# Nanobody mutations against an AcrR family transcriptional regulator

The target, an AcrR family transcriptional regulator: MAPGTPSGRPPGRPPGRPRSSVDAEVFAATLRTVHELGYTRATVDRIAAAAGVAKTTIYRRWPSKGELITACLIDTFGPLPLTGRDRDEDLAAAIRWGVAKIGEPGVAAAFAGVFTDAVSDPALREVLTTRLQDPYRIALQEALGESEQRVLFVVDVVVGTLLHRMGITGEPMVESDVELMIDMLRHALRT

The starting nanobody, numbered sequentially along its chain: QLQLQESGPGLVKPSETLSLTCTVSGGSVNSSAYYWGWIRQPPGKGLEWIGHIFFGSLTYYEPSLENRVTISVDTSKNQFSLKLSSVTAADTAVYYCARITSDGELDHRGQGTLVTVSS

In silico complex, binder last:
């Protein structure tokens, strides 16, 4: 195996981690429907049909499309792959993890769609902040030994860059782009 | 350092609800680096996974227990809890709370607490 070819961490779920069968089916249907139809056309009715469940089953678990999408994104992203042993390696791992996850089918469209909805919906913005951003921020603060303010800026740079690539540039980040972002953020945190 | 400590009644009557709390110190339950879970060991048997929670209210339960189990988080107290309803003698076990890494390993576990279901 050539040393310069990263074999990568296989994406995996923890062993002994079964899901509710309804939740698993709904999340898979959500990403598939968003991938096929785009965010706006992926209505709760269509997701329910694709999952083979009643719409009321979904609304009992997730009161809105925004909350469903948020839960689906949290499940898809899962835990940060942090070791706690080397903050520069953990920062790089977290950034590469975010880039890789956004590239999975339906995820970019779901993320961009819920972000767009949140611009004019304070209740949804609160859900995204408390359920999606805050848990990752806390994990990064612990792993990096950094203040909330500095970690929030790291999140801003990564999320902002990914949104710009998805919405304006229309091209995924290549490895050299990812390396540049990692290097810039490492430098910024060394002050 | 991270410590996990189970608390709750050691004796529960049949048909009632078993309720346990795990207090976390030296880390945050409001973190997306880990799952927070419950496992148990019935007398003379191996460890059985009950379920875990990923912060943001996503719960994952053993299918055979799914309709009797609830796992929840109280971030203000830095605790997570287990409720298991309609218990029988088969639910007698040592119960452990645990922190679970992204690759599925239990990197920290409490000392365990025996819960006996008996009249």
């Amino acid at each position: 195996m050539a040393p310069g070819t990263p074999s990568g961490r296989p994406p995996g779920r923890p062993p002994g981690r079964p899901r509710s069968s309804v939740d698993a089916e709904v999340f898979a249907a959500t990403l598939r429907t968003v991938h096929e139809l785009g965010y706006t056309r992926a209505t709760v009715d269509r997701i329910a049909a694709a999952a083979g469940v009643a719409k009321t089953t979904i609304y009992r678990r997730w009161p809105s499309k925004g909350e469903l999408i948020t839960a689906c994104l949290i499940d898809t992203f899962g835990p940060l792959p942090l070791t706690g042993r080397d903050r520069d390696e953990d920062l790089a791992a977290a950034i590469r993890w975010g880039v890789a996850k956004i590239g999975e089918p339906g995820v970019a469209a779901a993320f961009a769609g819920v972000f767009t909805d949140a611009v004019s919906d304070p209740a949804l913005r609160e859900v995204l902040t408390t359920r999606l951003q805050d848990p990752y921020r806390i994990a990064l603060q612990e792993a990096l030994g950094e203040s909330e303010q500095r970690v929030l800026f790291v999140v801003d740079v990564v999320v902002g860059t990914l949104l710009h690539r998805m919405g304006i540039t229309g091209e995924p980040m290549v490895e050299s782009d990812v390396e540049l972002m990692i290097d810039m953020l490492r430098h910024a945190l060394r002050t | 350092q991270l410590q996990l400590q189970e608390s709750g009644p050691g004796l529960v009557k049949p048909s009632e609800t078993l309720s346990l709390t795990c207090t976390v110190s030296g880390g945050s339950v409001n973190s997306s680096a880990y799952y927070w879970g419950w496992i148990r060991q019935p007398p003379g048997k191996g460890l059985e996974w009950i379920g875990h929670i990923f912060f943001g209210s996503l719960t994952y339960y053993e299918p055979s227990l799914e309709n009797r189990v609830t796992i929840s988080v109280d971030t203000s107290k830095n605790q997570f809890s287990l409720k298991l309803s309609s218990v029988t003698a088969a639910d007698t076990a040592v119960y452990y709370c645990a922190r679970i890494t992204s690759d599925g390993e239990l990197d920290h576990r409490g000392q365990g607490t025996l819960v006996t279901v008996s009249s």

All structures here were modeled, so every effect on binding is a prediction and not a measurement.

## Serine 28 to threonine

Ser28, in the binder's CDR1 loop, grazed target Ile138 and Glu142. Threonine was predicted to be tolerated, with no real gain, and the starting design remained the parent. The variant could not be placed reliably on the target, but so marginal a contact may have given an extra methyl group little to do.

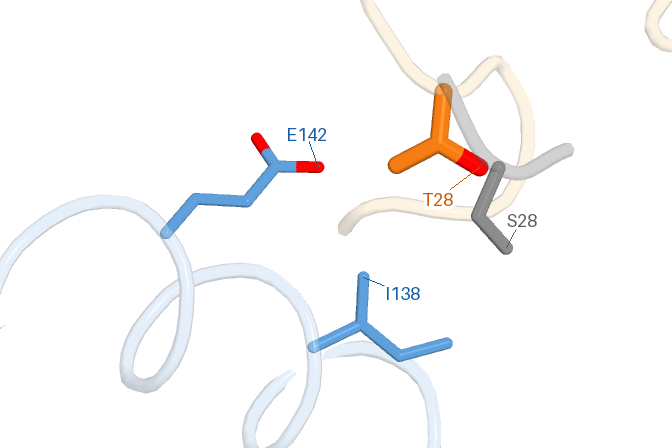
Serine 28 to threonine near target Ile138 and Glu142, with the old side chain in gray, the new one in orange and target residues in blue. Here and below, any dashes link polar atoms that lie close in one sampled model; the text goes by what most predictions agree on, which may be fewer bonds.

## Tyrosine 60 to phenylalanine

In CDR2, Tyr60 lay against target Arg17 and Pro18 and hydrogen bonded to Asp75. Predicted affinity decreased with phenylalanine, so tyrosine stayed. The new contacts were uncertain, though removing the hydroxyl that could bond to Asp75 was a plausible cause.

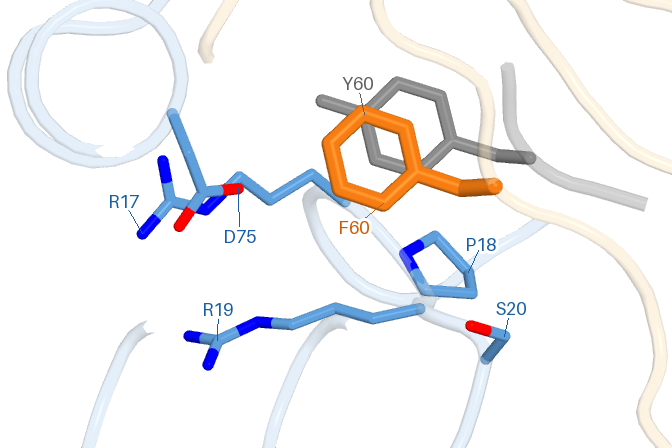
Tyrosine 60 to phenylalanine, with target Arg17, Pro18 and Asp75.

## Serine 32 to arginine

Ser32 in CDR1 made backbone-to-backbone hydrogen bonds with target Leu80 and Pro135. Its side chain sat against target Pro135 and Tyr136 and bonded to their backbones. The arginine variant was predicted to bind worse and was dropped. No dependable pose emerged, but a long, charged side chain probably fitted poorly where the two chains ran so close.

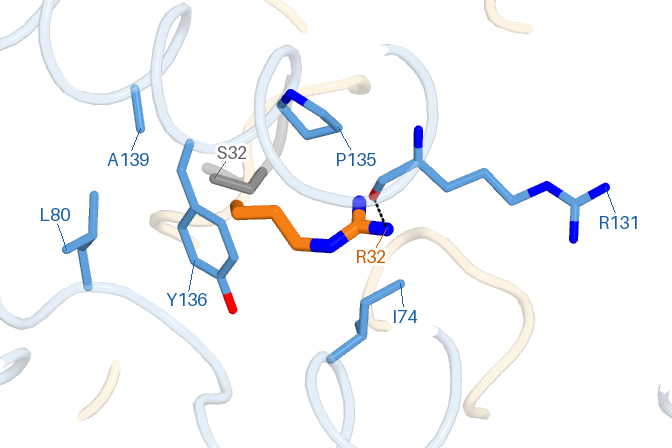
Serine 32 to arginine, with target Leu80, Arg131, Pro135 and Tyr136.

## Serine 31 to glycine

The neighboring Ser31 only brushed target Pro135, Ile138, Ala139 and Glu142. Glycine left predicted affinity about the same, and the parent was kept. Although the variant's geometry was unresolved, the result suggested that the serine side chain contributed little.

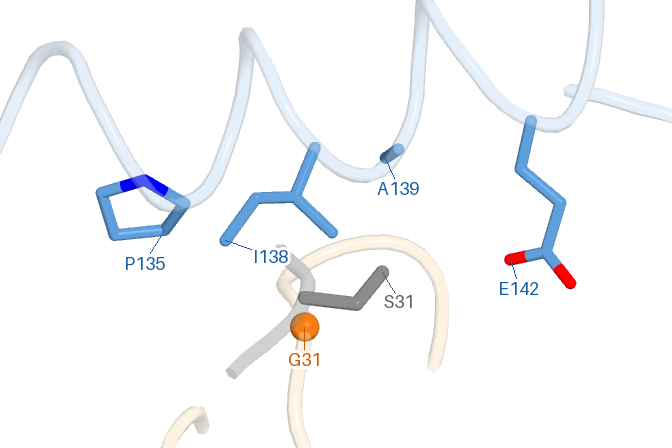
Serine 31 to glycine, with target Pro135, Ile138, Ala139 and Glu142.

## Tyrosine 34 to methionine

Tyr34 in CDR1 made only glancing contact with target Pro79. Methionine was inferior by the score and was not adopted. Its placement was unclear, and the faint original contact did not explain the loss.

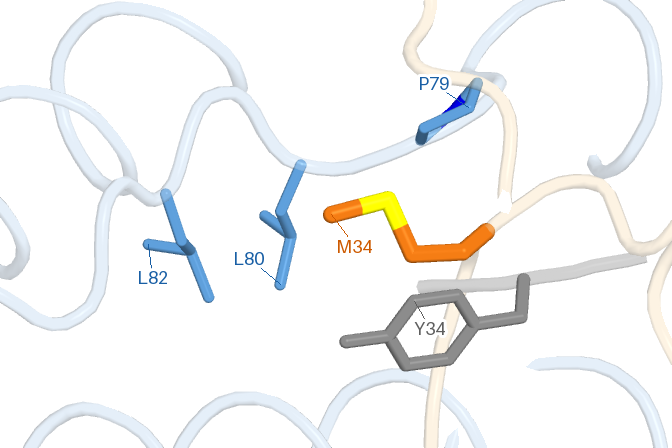
Tyrosine 34 to methionine, with target Pro79, Leu80 and Leu82.

## Phenylalanine 55 to tyrosine

Phe55 in CDR2 rested on Pro135, in a target helix. The mutation to tyrosine was predicted to be damaging, so the parent stood. There was no trustworthy pose to inspect, but the hydroxyl may have added unwelcome length and polarity at a nonpolar contact.

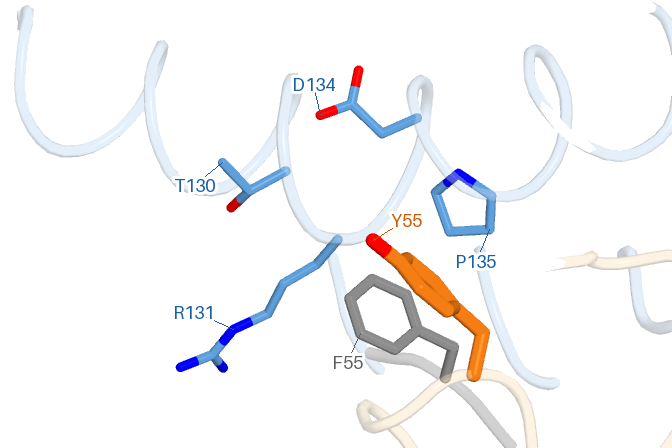
Phenylalanine 55 to tyrosine, with target Arg131, Asp134 and Pro135.

## Tyrosine 35 to glutamate

Tyr35 in CDR1 leaned on target Pro79 and hydrogen bonded to target Arg17. With glutamate, predicted affinity decreased, and tyrosine was retained. The new contacts could not be assigned. Any attraction to the arginine apparently failed to make up for losing an aromatic ring against the proline.

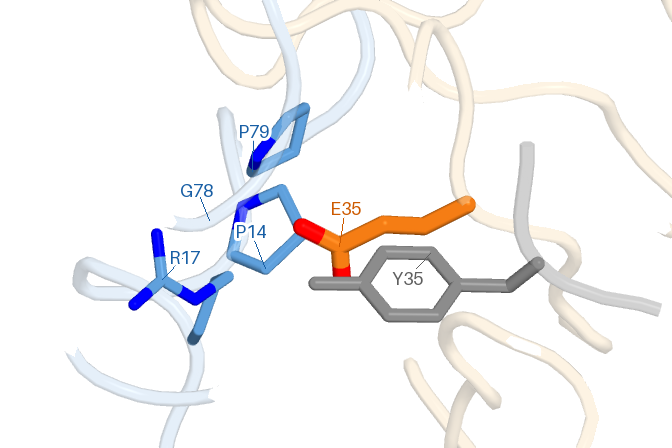
Tyrosine 35 to glutamate, with target Pro14, Arg17 and Pro79.

## Serine 32 to alanine

The parent's Ser32 still bonded through its hydroxyl to the backbone of target Pro135 and Tyr136. Alanine increased predicted affinity greatly, and this variant became the parent.

The binder shifted. Ala32 gave up the hydroxyl's bonds but kept the backbone bonds to target Leu80 and Pro135, along with the packing against Pro135 and Tyr136. A methyl group probably suited this snug spot better, since a hydroxyl's hydrogen bonds do not always repay the cost of taking it out of water.

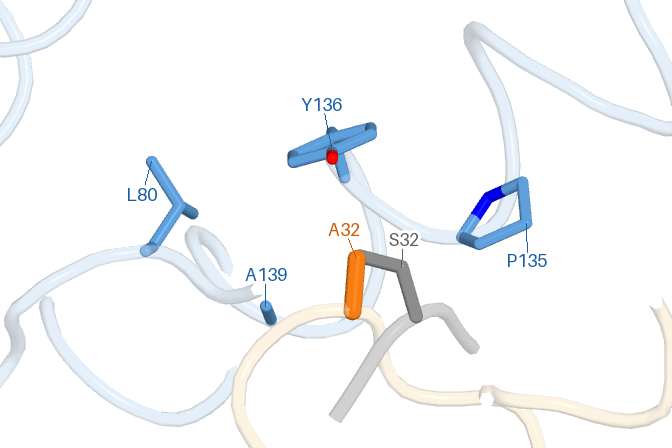
Serine 32 to alanine, with target Leu80, Pro135 and Tyr136.

## Serine 31 to asparagine

In the new parent, Ser31 still skimmed the target helix at Pro135, Ile138, Ala139 and Glu142. Asparagine was predicted to be advantageous and was carried forward with Ala32.

Asn31 settled against target Ile138 and Ala139 and hydrogen bonded to Glu142. As the pose adjusted, binder Asn30 gained contact with target Pro135, while binder Leu58 left target Phe27. The longer amide side chain seemed to span a gap that serine could not.

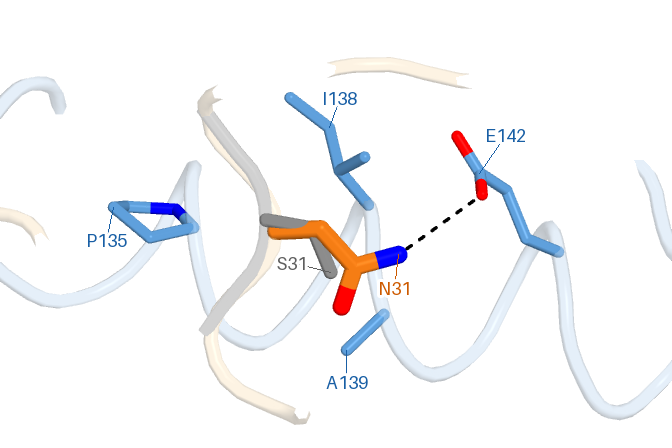
Serine 31 to asparagine, with target Ile138, Ala139 and Glu142.

## Asparagine 31 to glycine

This mutation removed the side chain that now touched target Ile138 and Ala139 and bonded to Glu142. The variant was predicted to bind far worse, so Asn31 stayed.

Gly31 scarcely reached target Pro135 and Ile138. The binder moved, its Asn30 parting from target Pro135 and its Ala33 from target Leu82. Glycine had been tolerated in place of serine, probably because there had been much less to lose.

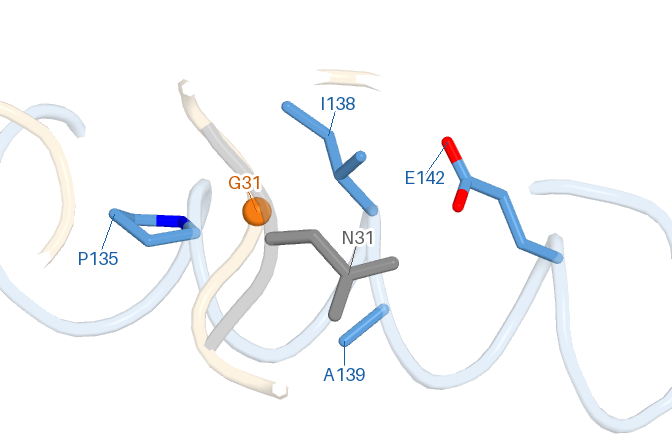
Asparagine 31 to glycine, with target Pro135, Ile138, Ala139 and Glu142.

## Tyrosine 34 to phenylalanine

Binder Tyr34 remained at the fringe of target Pro79. Phenylalanine was about level with it by the score, leaving the parent unchanged. Phe34 touched the proline just as lightly. Given the loss with methionine, the ring seemed to matter more than the hydroxyl, perhaps by supporting the binder's own loop.

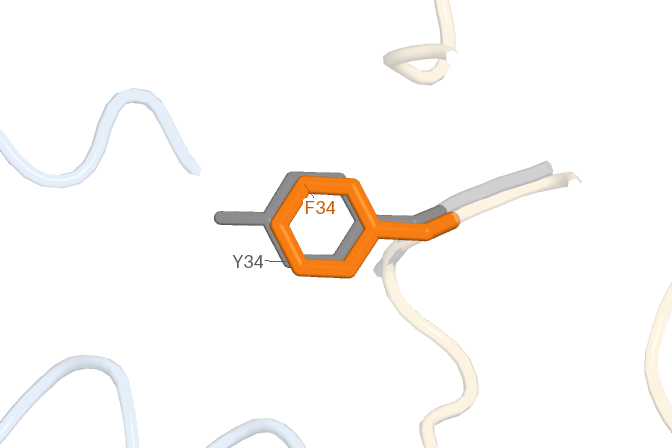
Tyrosine 34 to phenylalanine, with no target residue near enough to be drawn.

## Alanine 32 to methionine

Binder Ala32 nestled against target Pro135 and Tyr136, its backbone bonded to Leu80 and Pro135. Predicted affinity decreased sharply with methionine, and alanine was kept.

Met32 still touched both rings, but the pose changed and the backbone bond to Pro135 disappeared. Binder Ser28 lost its bond to target Glu142, and binder Asn30 its contact with target Ile138, although binder Tyr35 reached target Pro15. The larger side chain likely pried CDR1 away from the helix.

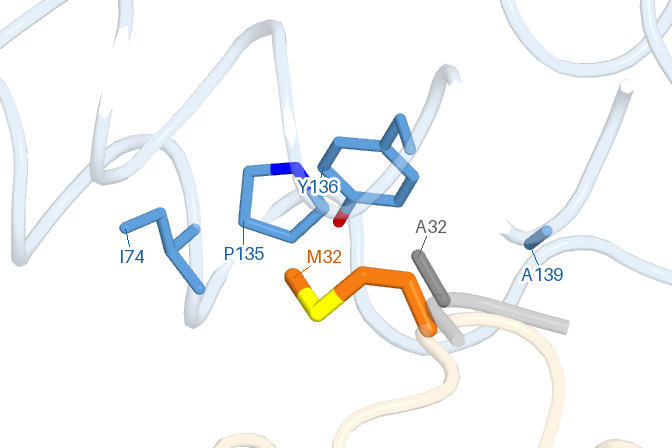
Alanine 32 to methionine, with target Ile74, Pro135 and Tyr136.

## Tyrosine 35 to aspartate

In this parent, Tyr35 had target Pro79 as its steady partner. Aspartate was predicted to be severely damaging and was set aside. Asp35 hardly met the proline, and a restored contact between binder Leu58 and target Phe27 did not compensate. As with glutamate, a carboxylate appeared a poor substitute for a broad aromatic face.

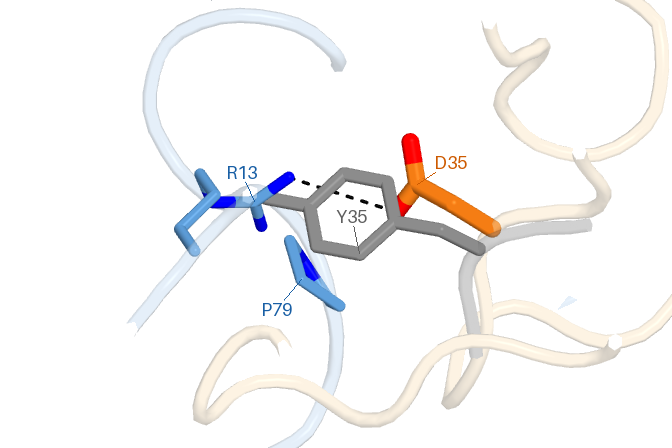
Tyrosine 35 to aspartate, with target Arg13 and Pro79.

## Phenylalanine 54 to tyrosine

Phe54 in CDR2 covered Gly78 and Pro79 in a target loop. The tyrosine variant was inferior by the score, so phenylalanine remained.

Tyr54 kept those contacts, added target Ile74, and hydrogen bonded to target Tyr136 and the Gly78 backbone. These gains did not explain the result. Possibly, burying the hydroxyl cost more than its bonds returned.

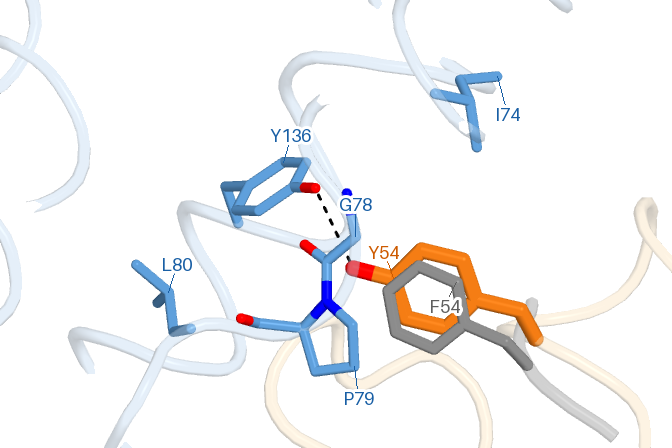
Phenylalanine 54 to tyrosine, with target Ile74, Gly78, Pro79 and Tyr136.

## Phenylalanine 55 to leucine

By now, binder Phe55 touched target Ile74 and Tyr136 as well as Pro135. The leucine variant was predicted to bind better and became the parent, retaining Asn31 and Ala32.

Leu55 held only the Pro135 contact, and binder Asn30 lost touch with target Ile138, so the contacts alone did not account for the gain. Since tyrosine had done worse here, a more compact nonpolar side chain may simply have fitted with less strain.

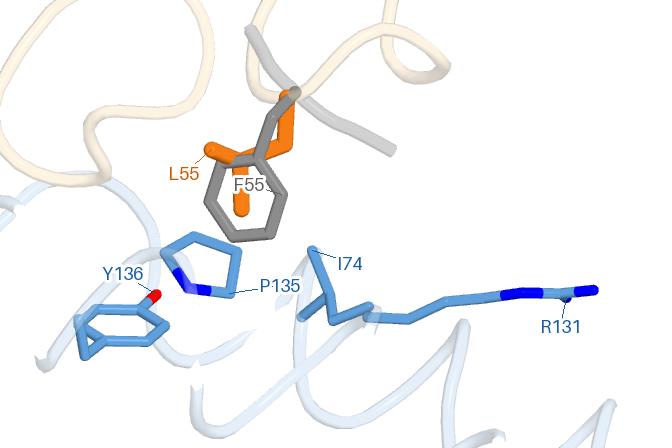
Phenylalanine 55 to leucine, with target Ile74, Pro135 and Tyr136.

## Glutamate 105 to histidine

Glu105 in CDR3 lay along Gly8 and Arg9, near the target's N terminus. Histidine was predicted to be tolerated but did not displace the parent. His105 made no lasting contact with the target, which suggested that this side chain's packing was dispensable.

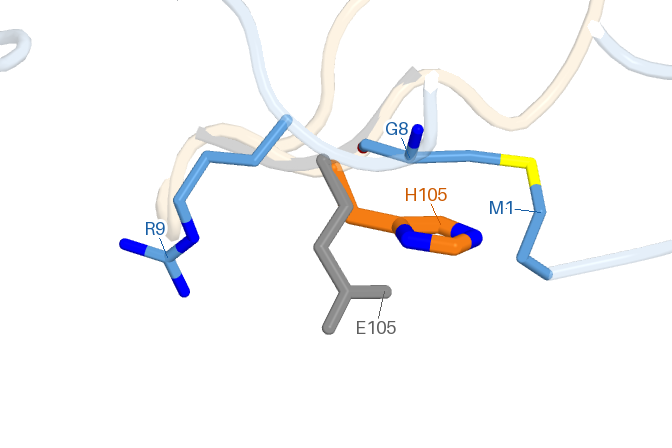
Glutamate 105 to histidine, with target Met1, Gly8 and Arg9.

## Alanine 32 to valine

Valine added a branched side chain where binder Ala32 met target Pro135 and Tyr136 and paired with the backbone of Leu80 and Pro135. A large decrease in predicted affinity followed, and the parent was retained.

Val32 gained packing against Leu80 but lost the backbone bond to Pro135. In the altered pose, binder Leu58 reached target Phe27 and binder Tyr60 bonded to target Asp75. However, binder Ser28, Asn30 and Asn31 lost their respective contacts with target Glu142, Pro135 and Ile138. Even modest extra bulk seemed enough to unseat CDR1.

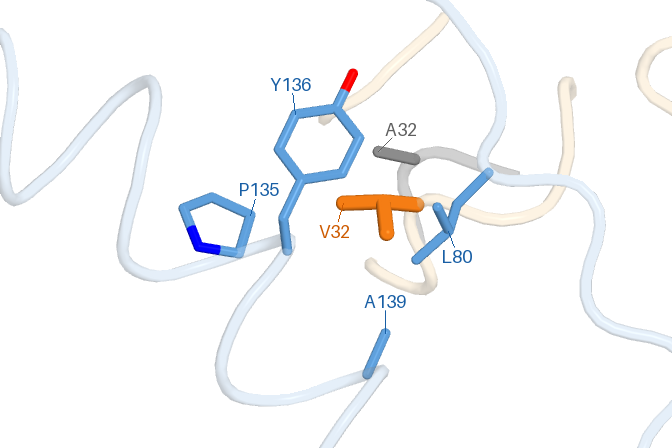
Alanine 32 to valine, with target Leu80, Pro135 and Tyr136.

## The resulting design

The best variant combined serine 31 to asparagine, serine 32 to alanine and phenylalanine 55 to leucine. It was predicted to bind far better than the start, and its interface was modeled with confidence.

Its sequence: QLQLQESGPGLVKPSETLSLTCTVSGGSVNNAAYYWGWIRQPPGKGLEWIGHIFLGSLTYYEPSLENRVTISVDTSKNQFSLKLSSVTAADTAVYYCARITSDGELDHRGQGTLVTVSS

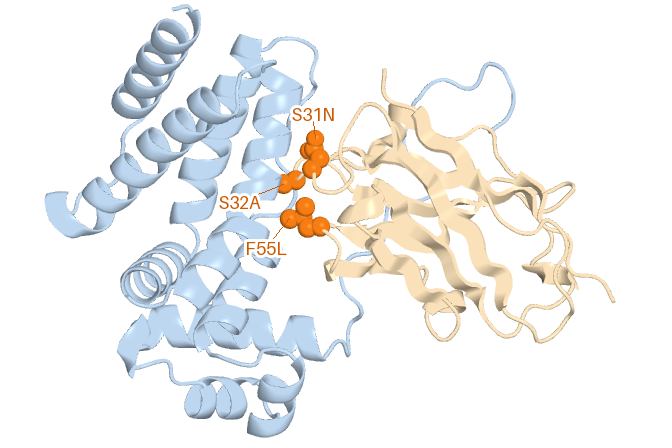
The whole final complex, with the target in pale blue, the binder in pale orange and side chains that differ from the start as orange spheres.

## What this target wanted from a binder

The predictions favored a CDR1 seated closely between target Leu80 and the helix carrying Pro135. At binder position 32, that meant alanine, nonpolar yet small enough to preserve backbone bonds to both. At position 31, they favored asparagine, which reached target Ile138, Ala139 and Glu142.

Around this anchor, the models preferred hydrophobic surfaces against the target's prolines: binder Tyr35 and Phe54 on Pro79, and a compact Leu55 on Pro135. They also favored an aromatic ring at binder position 34, and tyrosine over phenylalanine at 60, though that comparison was made only in the starting design. Binder positions 28 and 105 each tolerated the one substitution tried.

The predictions argued against bulk at binder position 32, trimming Asn31 to glycine, acidic residues at 35, and hydroxyls on the rings at 54 and 55. At positions 32 and 54, they favored a well-fitting nonpolar side chain even over one that made more hydrogen bonds.